Nanobody design against a Rhizobium leguminosarum molybdopterin-dependent oxidoreductase

Target, the oxidoreductase: MEITDAQFKNLPHVDLEVKGQDGTIYKYSGVELGRILALASIPIKAQLRGKDIDKFIVALGADGFGAVFSLPEFDTGRFIVADELDGEPIGASDGPLQVISPDDARRSRWVKQLNRITVRKALP

Starting nanobody, numbered sequentially like the target: QVQLQESGGGLVQPGGSLRLSCAASGSSVSNYTMGWYRQPPGKQREWVATIYTIGYLDYADSVKGRFAISRDNAKNTVYLQMNDLKPEDTAVYYCNALNLDTSSWGQGTQVTVSS

Folding the sequences together gives this model.
């Protein structure tokens, strides 16, 4: 599925502060990834049932890089799709939309230039 | 094409209650993520509450515990119950219907909270 720029602007936005390795505080702003999933009628949180527990999403960037997020992770995960960094649009190398996964040990799932989200299941 | 009409706004004293209605036509509200937004005087429009097609309810921090969004599919109407109203809740309130293809807005209803 694709989230259009016009639809992205109509979902609630939040701010998320992330501390860099040098101690610098970066403020990302955007839409919680869980809200985008709910817009697409993908069950999360209290709506997630046993038949859907093996499901995950793939967040795909323009360069074909993808990262996996399981549906159960949205119970507590602080994932956002950011369109702003420190009050400015995200620069072209990372933006216009970037996945922020602040609690991961590494930034491997911080998908740059996000353009597509797909839903898959682990079991056939 | 869904069309939306808000009603139920008015003047109320602090601590009072109002229930806003968003009547839909042209399509069922059950097909949309339905939301309430508000625009305070001199400020940008801000999100208030959302009910998703899957039944998930979502609220802005400033209204949690005071406002409740609900949907009546038989009447094709979405409601916003507003309790313990404060002067900062003064705004034009808008209903929104959102799916992957379209975004539709009502024309708004004025809520004024004043002594």
């Amino acid at each position: 599925m694709e989230i259009t720029d016009a639809q992205f602007k109509n979902l609630p936005h939040v701010d998320l502060e992330v501390k860099g390795q040098d101690g610098t505080i970066y403020k990302y702003s955007g839409v919680e990834l869980g809200r985008i999933l709910a817009l697409a009628s993908i069950p999360i949180k209290a709506q997630l049932r046993g038949k859907d527990i093996d499901k995950f999403i793939v967040a795909l960037g323009a360069d074909g890089f993808g990262a996996v997020f399981s549906l159960p992770e949205f119970d507590t995960g602080r994932f956002i799709v950011a369109d702003e960094l420190d009050g400015e649009p995200i620069g072209a190398s990372d933006g216009p939309l970037q996945v922020i996964s602040p609690d991961d040990a590494r930034r491997s799932r911080w998908v740059k230039q996000l353009n597509r989200i797909t839903v898959r299941k682990a079991l056939p | 094409q869904v069309q939306l009409q808000e009603s139920g706004g008015g003047l109320v004293q602090p601590g009072g209650s109002l229930r806003l209605s968003c009547a839909a036509s042209g399509s069922s509200v059950s097909n949309y993520t339905m939301g309430w937004y508000r625009q305070p005087p001199g400020k940008q429009r801000e999100w208030v509450a959302t009910i998703y097609t899957i039944g998930y309810l979502d609220y802005a921090d400033s209204v949690k515990g005071r406002f409740a969004i609900s949907r009546d599919n038989a009447k094709n109407t979405v409601y916003l119950q507003m309790n313990d109203l404060k002067p900062e809740d003064t705004a034009v309130y808008y209903c929104n219907a959102l799916n992957l293809d379209t975004s539709s807005w009502g024309q708004g209803t004025q809520v004024t909270v004043s002594s």

All structures and binding outcomes described here were computed, not measured.

The first step was S103A, in the binder's CDR3, and predicted binding was stronger. The serine had hydrogen-bonded to target N10, and the alanine rested against that residue instead. A small nonpolar group apparently served better than a hydroxyl, perhaps because it costs less to take out of water. S103A was kept.

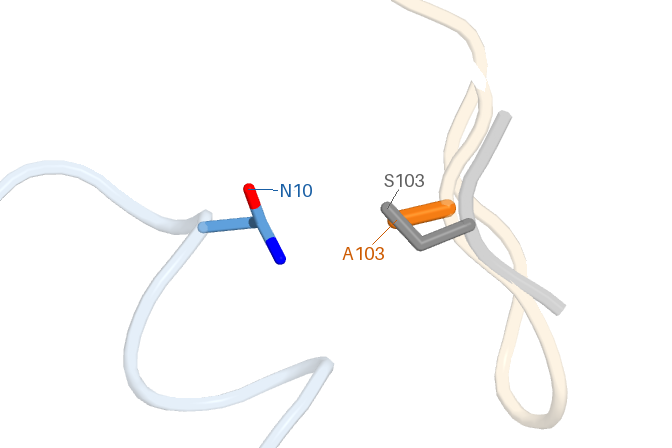
S103A beside target N10, with the old side chain in gray, the new one in orange and target residues in blue. In every panel, a dashed line is a polar contact in that particular model; the description keeps to bonds found in a majority of the models.

I54V, in CDR2, was predicted to be detrimental to binding. The isoleucine had lain against target A38, S41 and Q47, while valine reached only S41 and Q47. Binder L100 also lost its backbone hydrogen bond to target Q7. The shorter side chain may have filled the site less well, and isoleucine stayed.

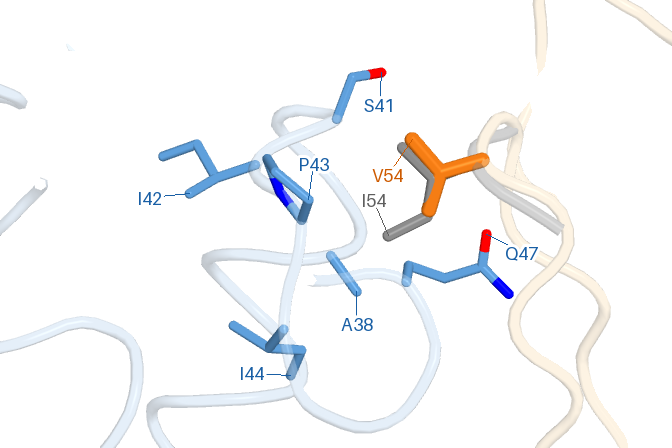
I54V with target A38, S41, P43 and Q47.

The binder with N99Y, in CDR3, was expected to bind far less avidly than the best design so far. The asparagine had only grazed target L39, and the variant could not be placed reliably on the target. That faint contact does not explain the loss, though a bulky ring may have disturbed the loop.

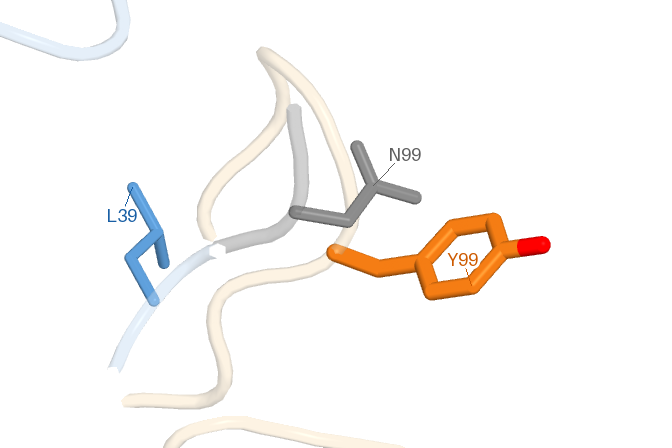
N99Y near target L39.

Predicted binding after T102D+A103P was much weaker. Binder T102 had made no lasting contact, A103 had leaned on target N10, and the variant had no dependable binding mode. Either the new charge or proline's constraint on the backbone could have upset CDR3, but the two effects could not be separated.

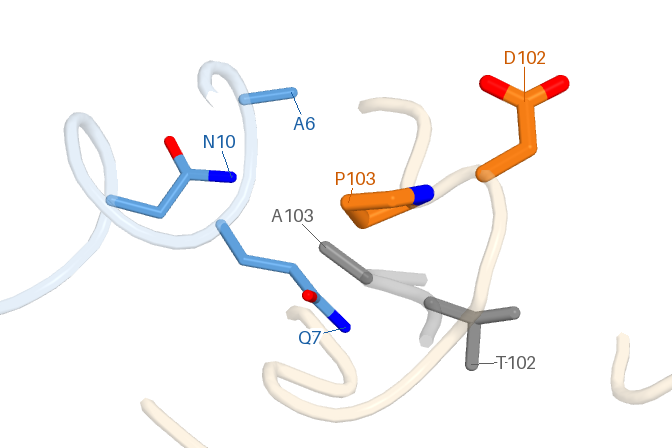
T102D+A103P with target A6, Q7 and N10.

D101T was predicted to be roughly neutral. The CDR3 aspartate had no stable partner, and threonine merely brushed target Q7, while binder A103 lost its contact with target N10. Neither that contact nor the charge at 101 seemed essential. The mutation was not carried forward.

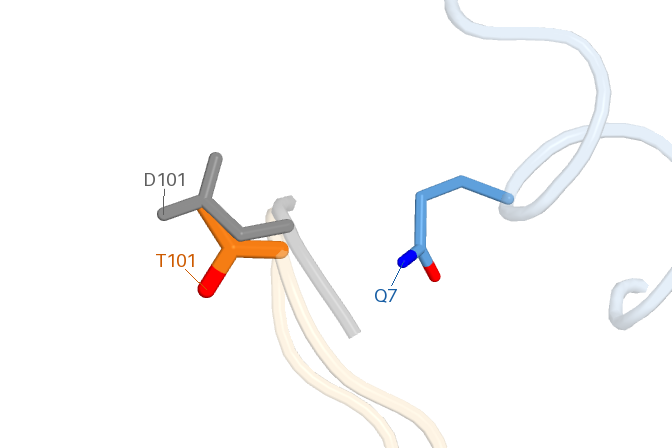
D101T near target Q7.

With N96Y, at the base of CDR3, the binder was expected to bind more avidly than the best design so far. Asparagine and tyrosine both made only marginal contact with target N10, so the contacts left the gain unexplained. N96Y joined S103A in the design.

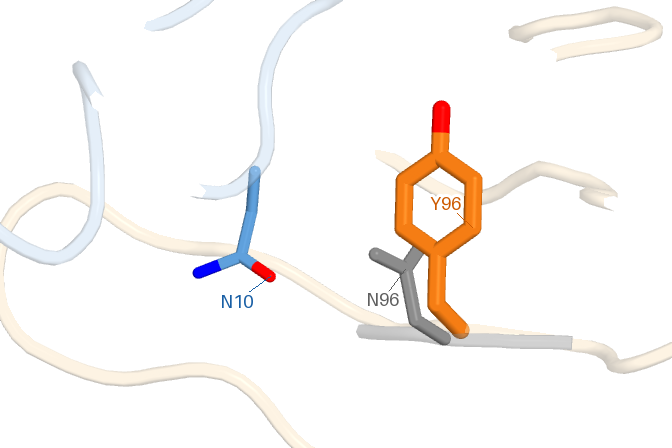
N96Y near target N10.

Binding after L100S was computed to be far weaker. In the best design so far, this CDR3 leucine lay against target L39 and A40, and its backbone now hydrogen-bonded to target T4. Serine kept the hydrogen bond but lost the side-chain contacts, suggesting that the position's value lay largely in covering that hydrophobic patch. Leucine was retained.

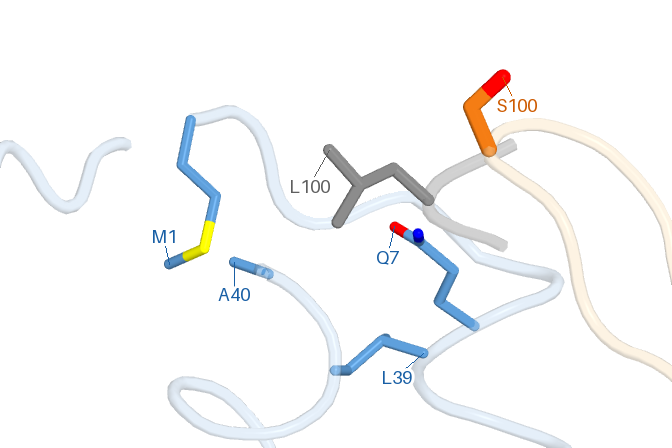
L100S with target M1, Q7, L39 and A40.

Applied to this binder, D58N was predicted to be highly detrimental. The CDR2 aspartate had formed a salt bridge with target R35, and the variant's position on the target was uncertain. Asparagine has nearly the same shape but no charge, which pointed to the charge as the important feature.

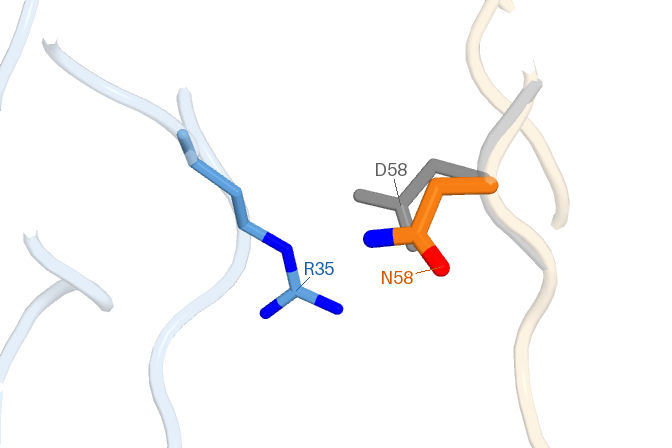
D58N beside target R35, with the variant overlaid on the earlier design's pose.

The binder carrying Y52K+Y56F, both in CDR2, was expected to bind much less avidly than the best design so far. Binder Y52 had nestled against target R35, A38 and L39, and Y56 against K45; the variant yielded no trustworthy complex. Lysine would replace a broad ring with a positive charge near R35, a plausible cause, but the loss of the Y56 hydroxyl was not tested alone.

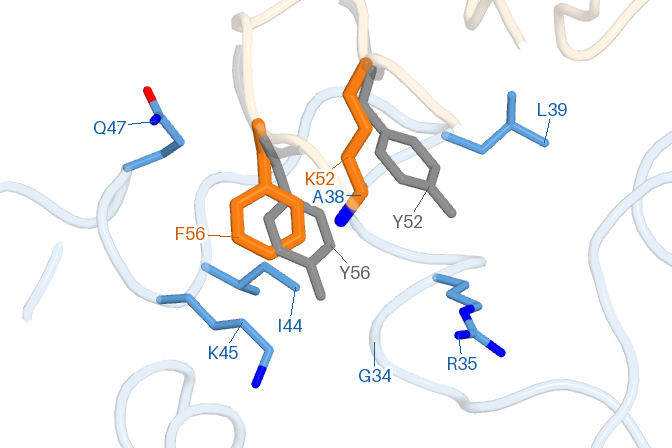
Y52K+Y56F overlaid on the earlier design's pose, with target R35, A38, L39 and K45.

Predicted binding after T53S was about the same. Both residues hydrogen-bonded to target S41 from CDR2, so the threonine's methyl group appeared to add little. The design kept threonine.

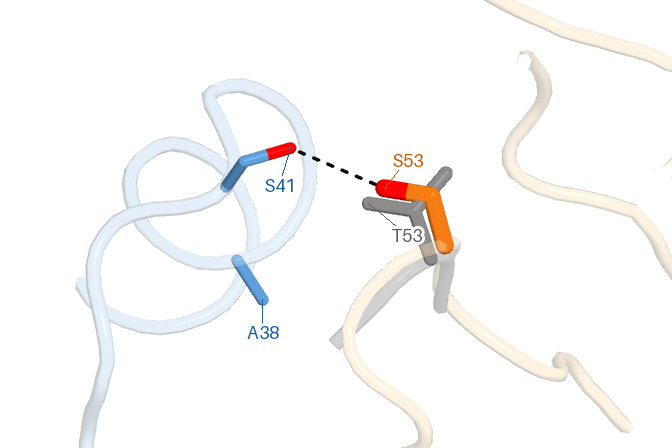
T53S with target A38 and S41.

T33I, in CDR1, was predicted to harm binding severely. The threonine had sat against target L39, and with isoleucine the model found no convincing placement. Although isoleucine might seem a natural partner for a leucine, the space may have been too tight, or the hydroxyl may have helped to hold the binder's shape.

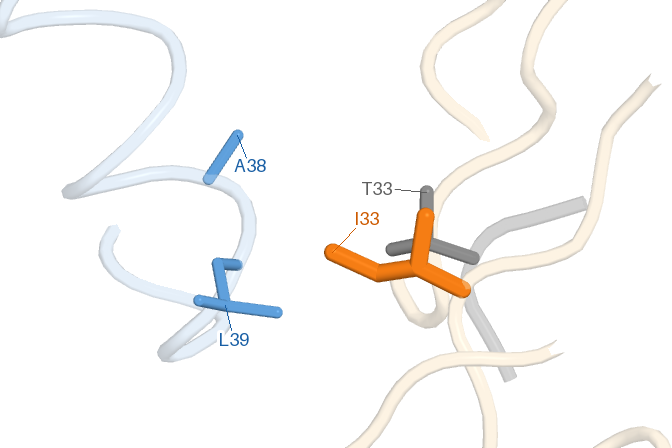
T33I with target A38 and L39.

With D101W, the binder was expected to bind about as avidly as the best design so far. The aspartate by now skimmed target T4 and A6, whereas tryptophan found no consistent partner, and binder L100 gained a contact with target Q7. Together with D101T, this suggested a peripheral position that tolerated very different side chains. Aspartate remained.

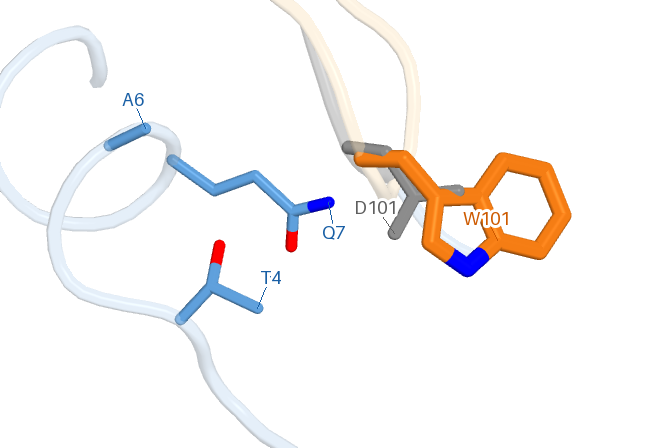
D101W with target T4, A6 and Q7.

Binding after G55D was computed to be essentially unchanged. Glycine and aspartate each made only glancing contact with target Q47, so this part of CDR2 seemed to have room for a charged side chain without benefiting from it. G55D was not kept.

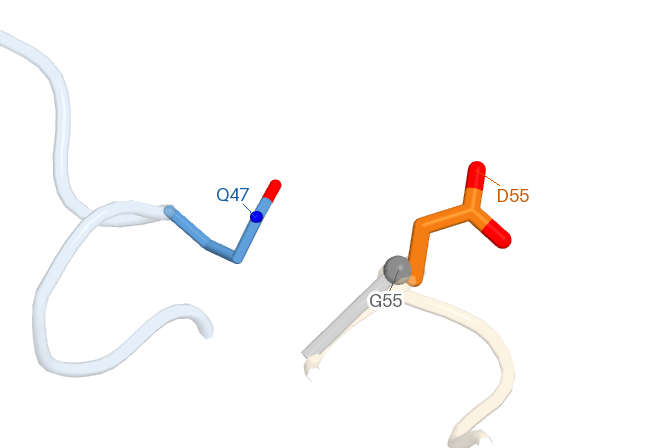
G55D near target Q47.

D58L was predicted to be very damaging to binding. Leucine could not replace the salt bridge to target R35, and no reliable complex emerged. With polar and hydrophobic replacements of similar size both faring badly, the negative charge looked all the more important.

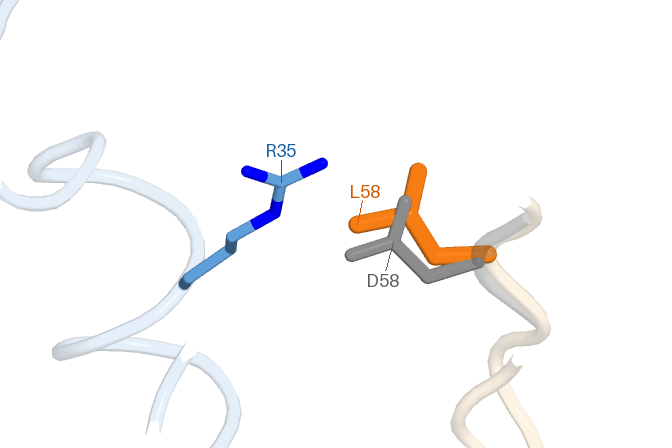
D58L beside target R35, with the variant superimposed on the earlier design's pose.

The binder with Y52H was expected to bind far less avidly than the best design so far. The tyrosine had spanned target R35, A38 and L39, while the histidine variant could not be positioned with any certainty. A smaller, more polar ring probably covered this helical surface poorly. The result also made lysine a credible culprit in Y52K+Y56F, without clearing Y56F.

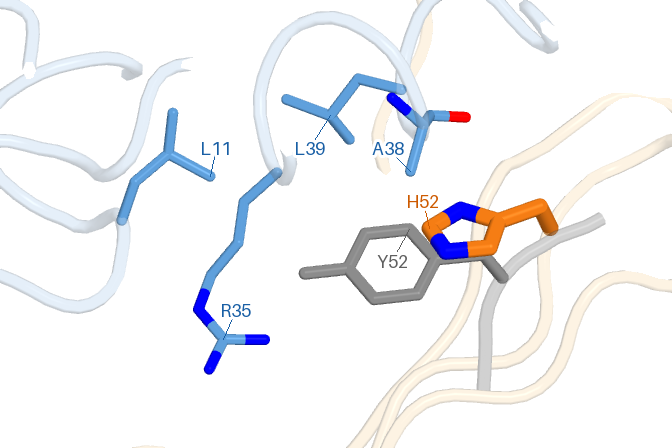
Y52H with target L11, R35, A38 and L39.

Predicted binding after L98F was much weaker. This CDR3 leucine had fitted among target N10, L11 and L39, but phenylalanine touched only N10. Binder N99 gained a backbone hydrogen bond to target Q7, and L100 lost its own to T4. The rigid ring seemingly could not occupy the leucine's hydrophobic niche and shifted the loop. Leucine stayed.

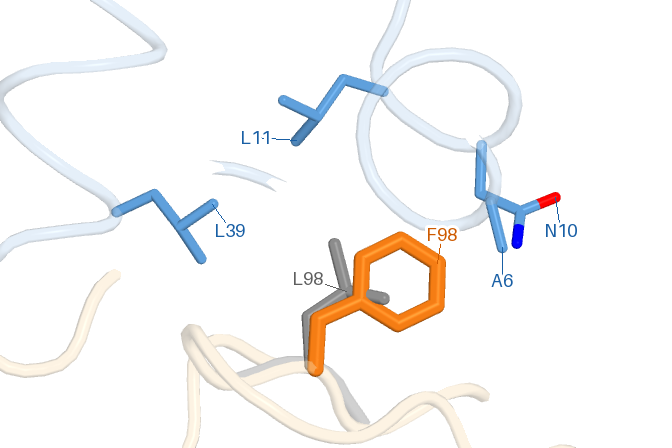
L98F with target A6, N10, L11 and L39.

I54L+Y56L, in CDR2, was predicted to be beneficial. At binder position 54, contacts with target A38, S41 and Q47 gave way to S41 and P43. At position 56, the partner changed from target K45 to I44. The leucines thus met nonpolar residues of the target loop, a plausible source of the gain, though neither could be credited alone. Since L54 also lacked the A38 contact, its loss alone was an unlikely explanation for the I54V result. Both mutations were kept.

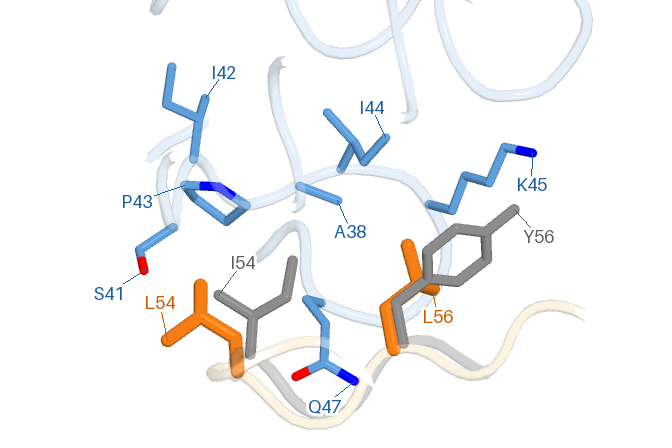
I54L+Y56L with target S41, P43, I44, K45 and Q47.

With D58Q+L100Y, the binder was expected to bind much less avidly than the best design so far. Binder D58 had paired with target R35, and L100 had covered L39 and A40 while its backbone bonded to T4. The variant had no credible binding mode. Removing the charge could have been enough, judging by D58N and D58L, so tyrosine's own effect at 100 remained unknown.

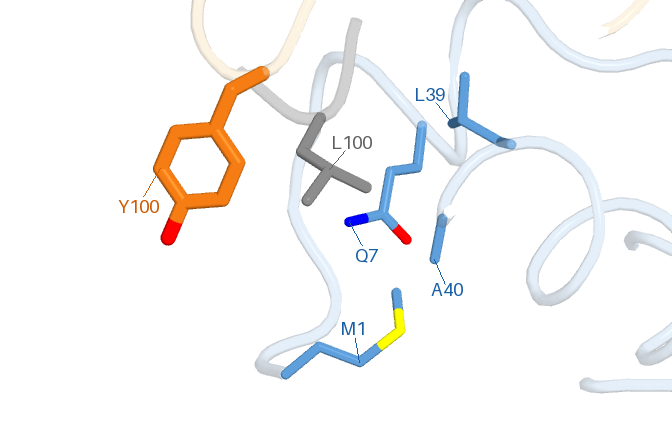
D58Q+L100Y overlaid on the earlier design's pose, with target R35, L39 and A40.

The best design overall carried I54L+Y56L+N96Y+S103A. It was predicted to bind far better than the starting nanobody, and its interface was modelled with confidence.

Final nanobody: QVQLQESGGGLVQPGGSLRLSCAASGSSVSNYTMGWYRQPPGKQREWVATIYTLGLLDYADSVKGRFAISRDNAKNTVYLQMNDLKPEDTAVYYCYALNLDTASWGQGTQVTVSS

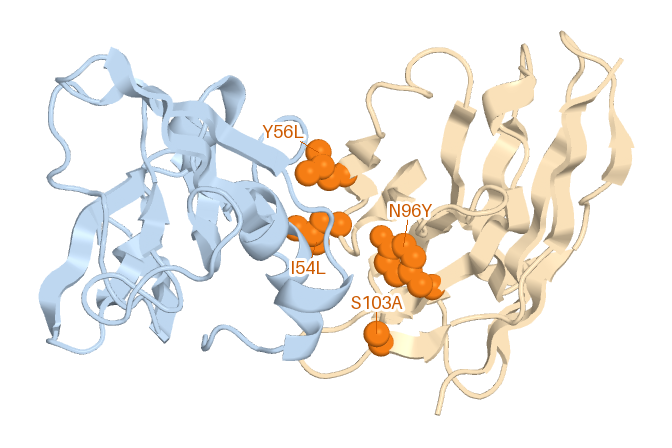
The whole final complex, with the target in pale blue, the binder in pale orange and side chains that differ from the start as orange spheres.

The predictions favored a close hydrophobic fit around target L39, supplied by binder T33, Y52, L98 and L100, together with an aspartate at binder 58 opposite target R35. The preferred side chains were specific: a small threonine at 33, the full tyrosine ring at 52, and leucines at 98 and 100. Around this core, binder Y37 hydrogen-bonded to the backbone of target N10 and W47 lay against target P12 and R35, although neither framework residue was varied.

Toward the edge, the predictions favored paired leucines at binder 54 and 56 against target P43 and I44, and accepted threonine or serine at 53 for the bond to target S41. They also favored tyrosine at 96 and alanine at 103, for reasons the final contacts did not reveal. Binder positions 55 and 101 tolerated the replacements tried. The changes they argued against were neutralizing D58, replacing Y52 with a smaller or charged residue, shortening the side chain at 54 or 100, adding bulk at 33, 98 or 99, and combining aspartate at 102 with proline at 103.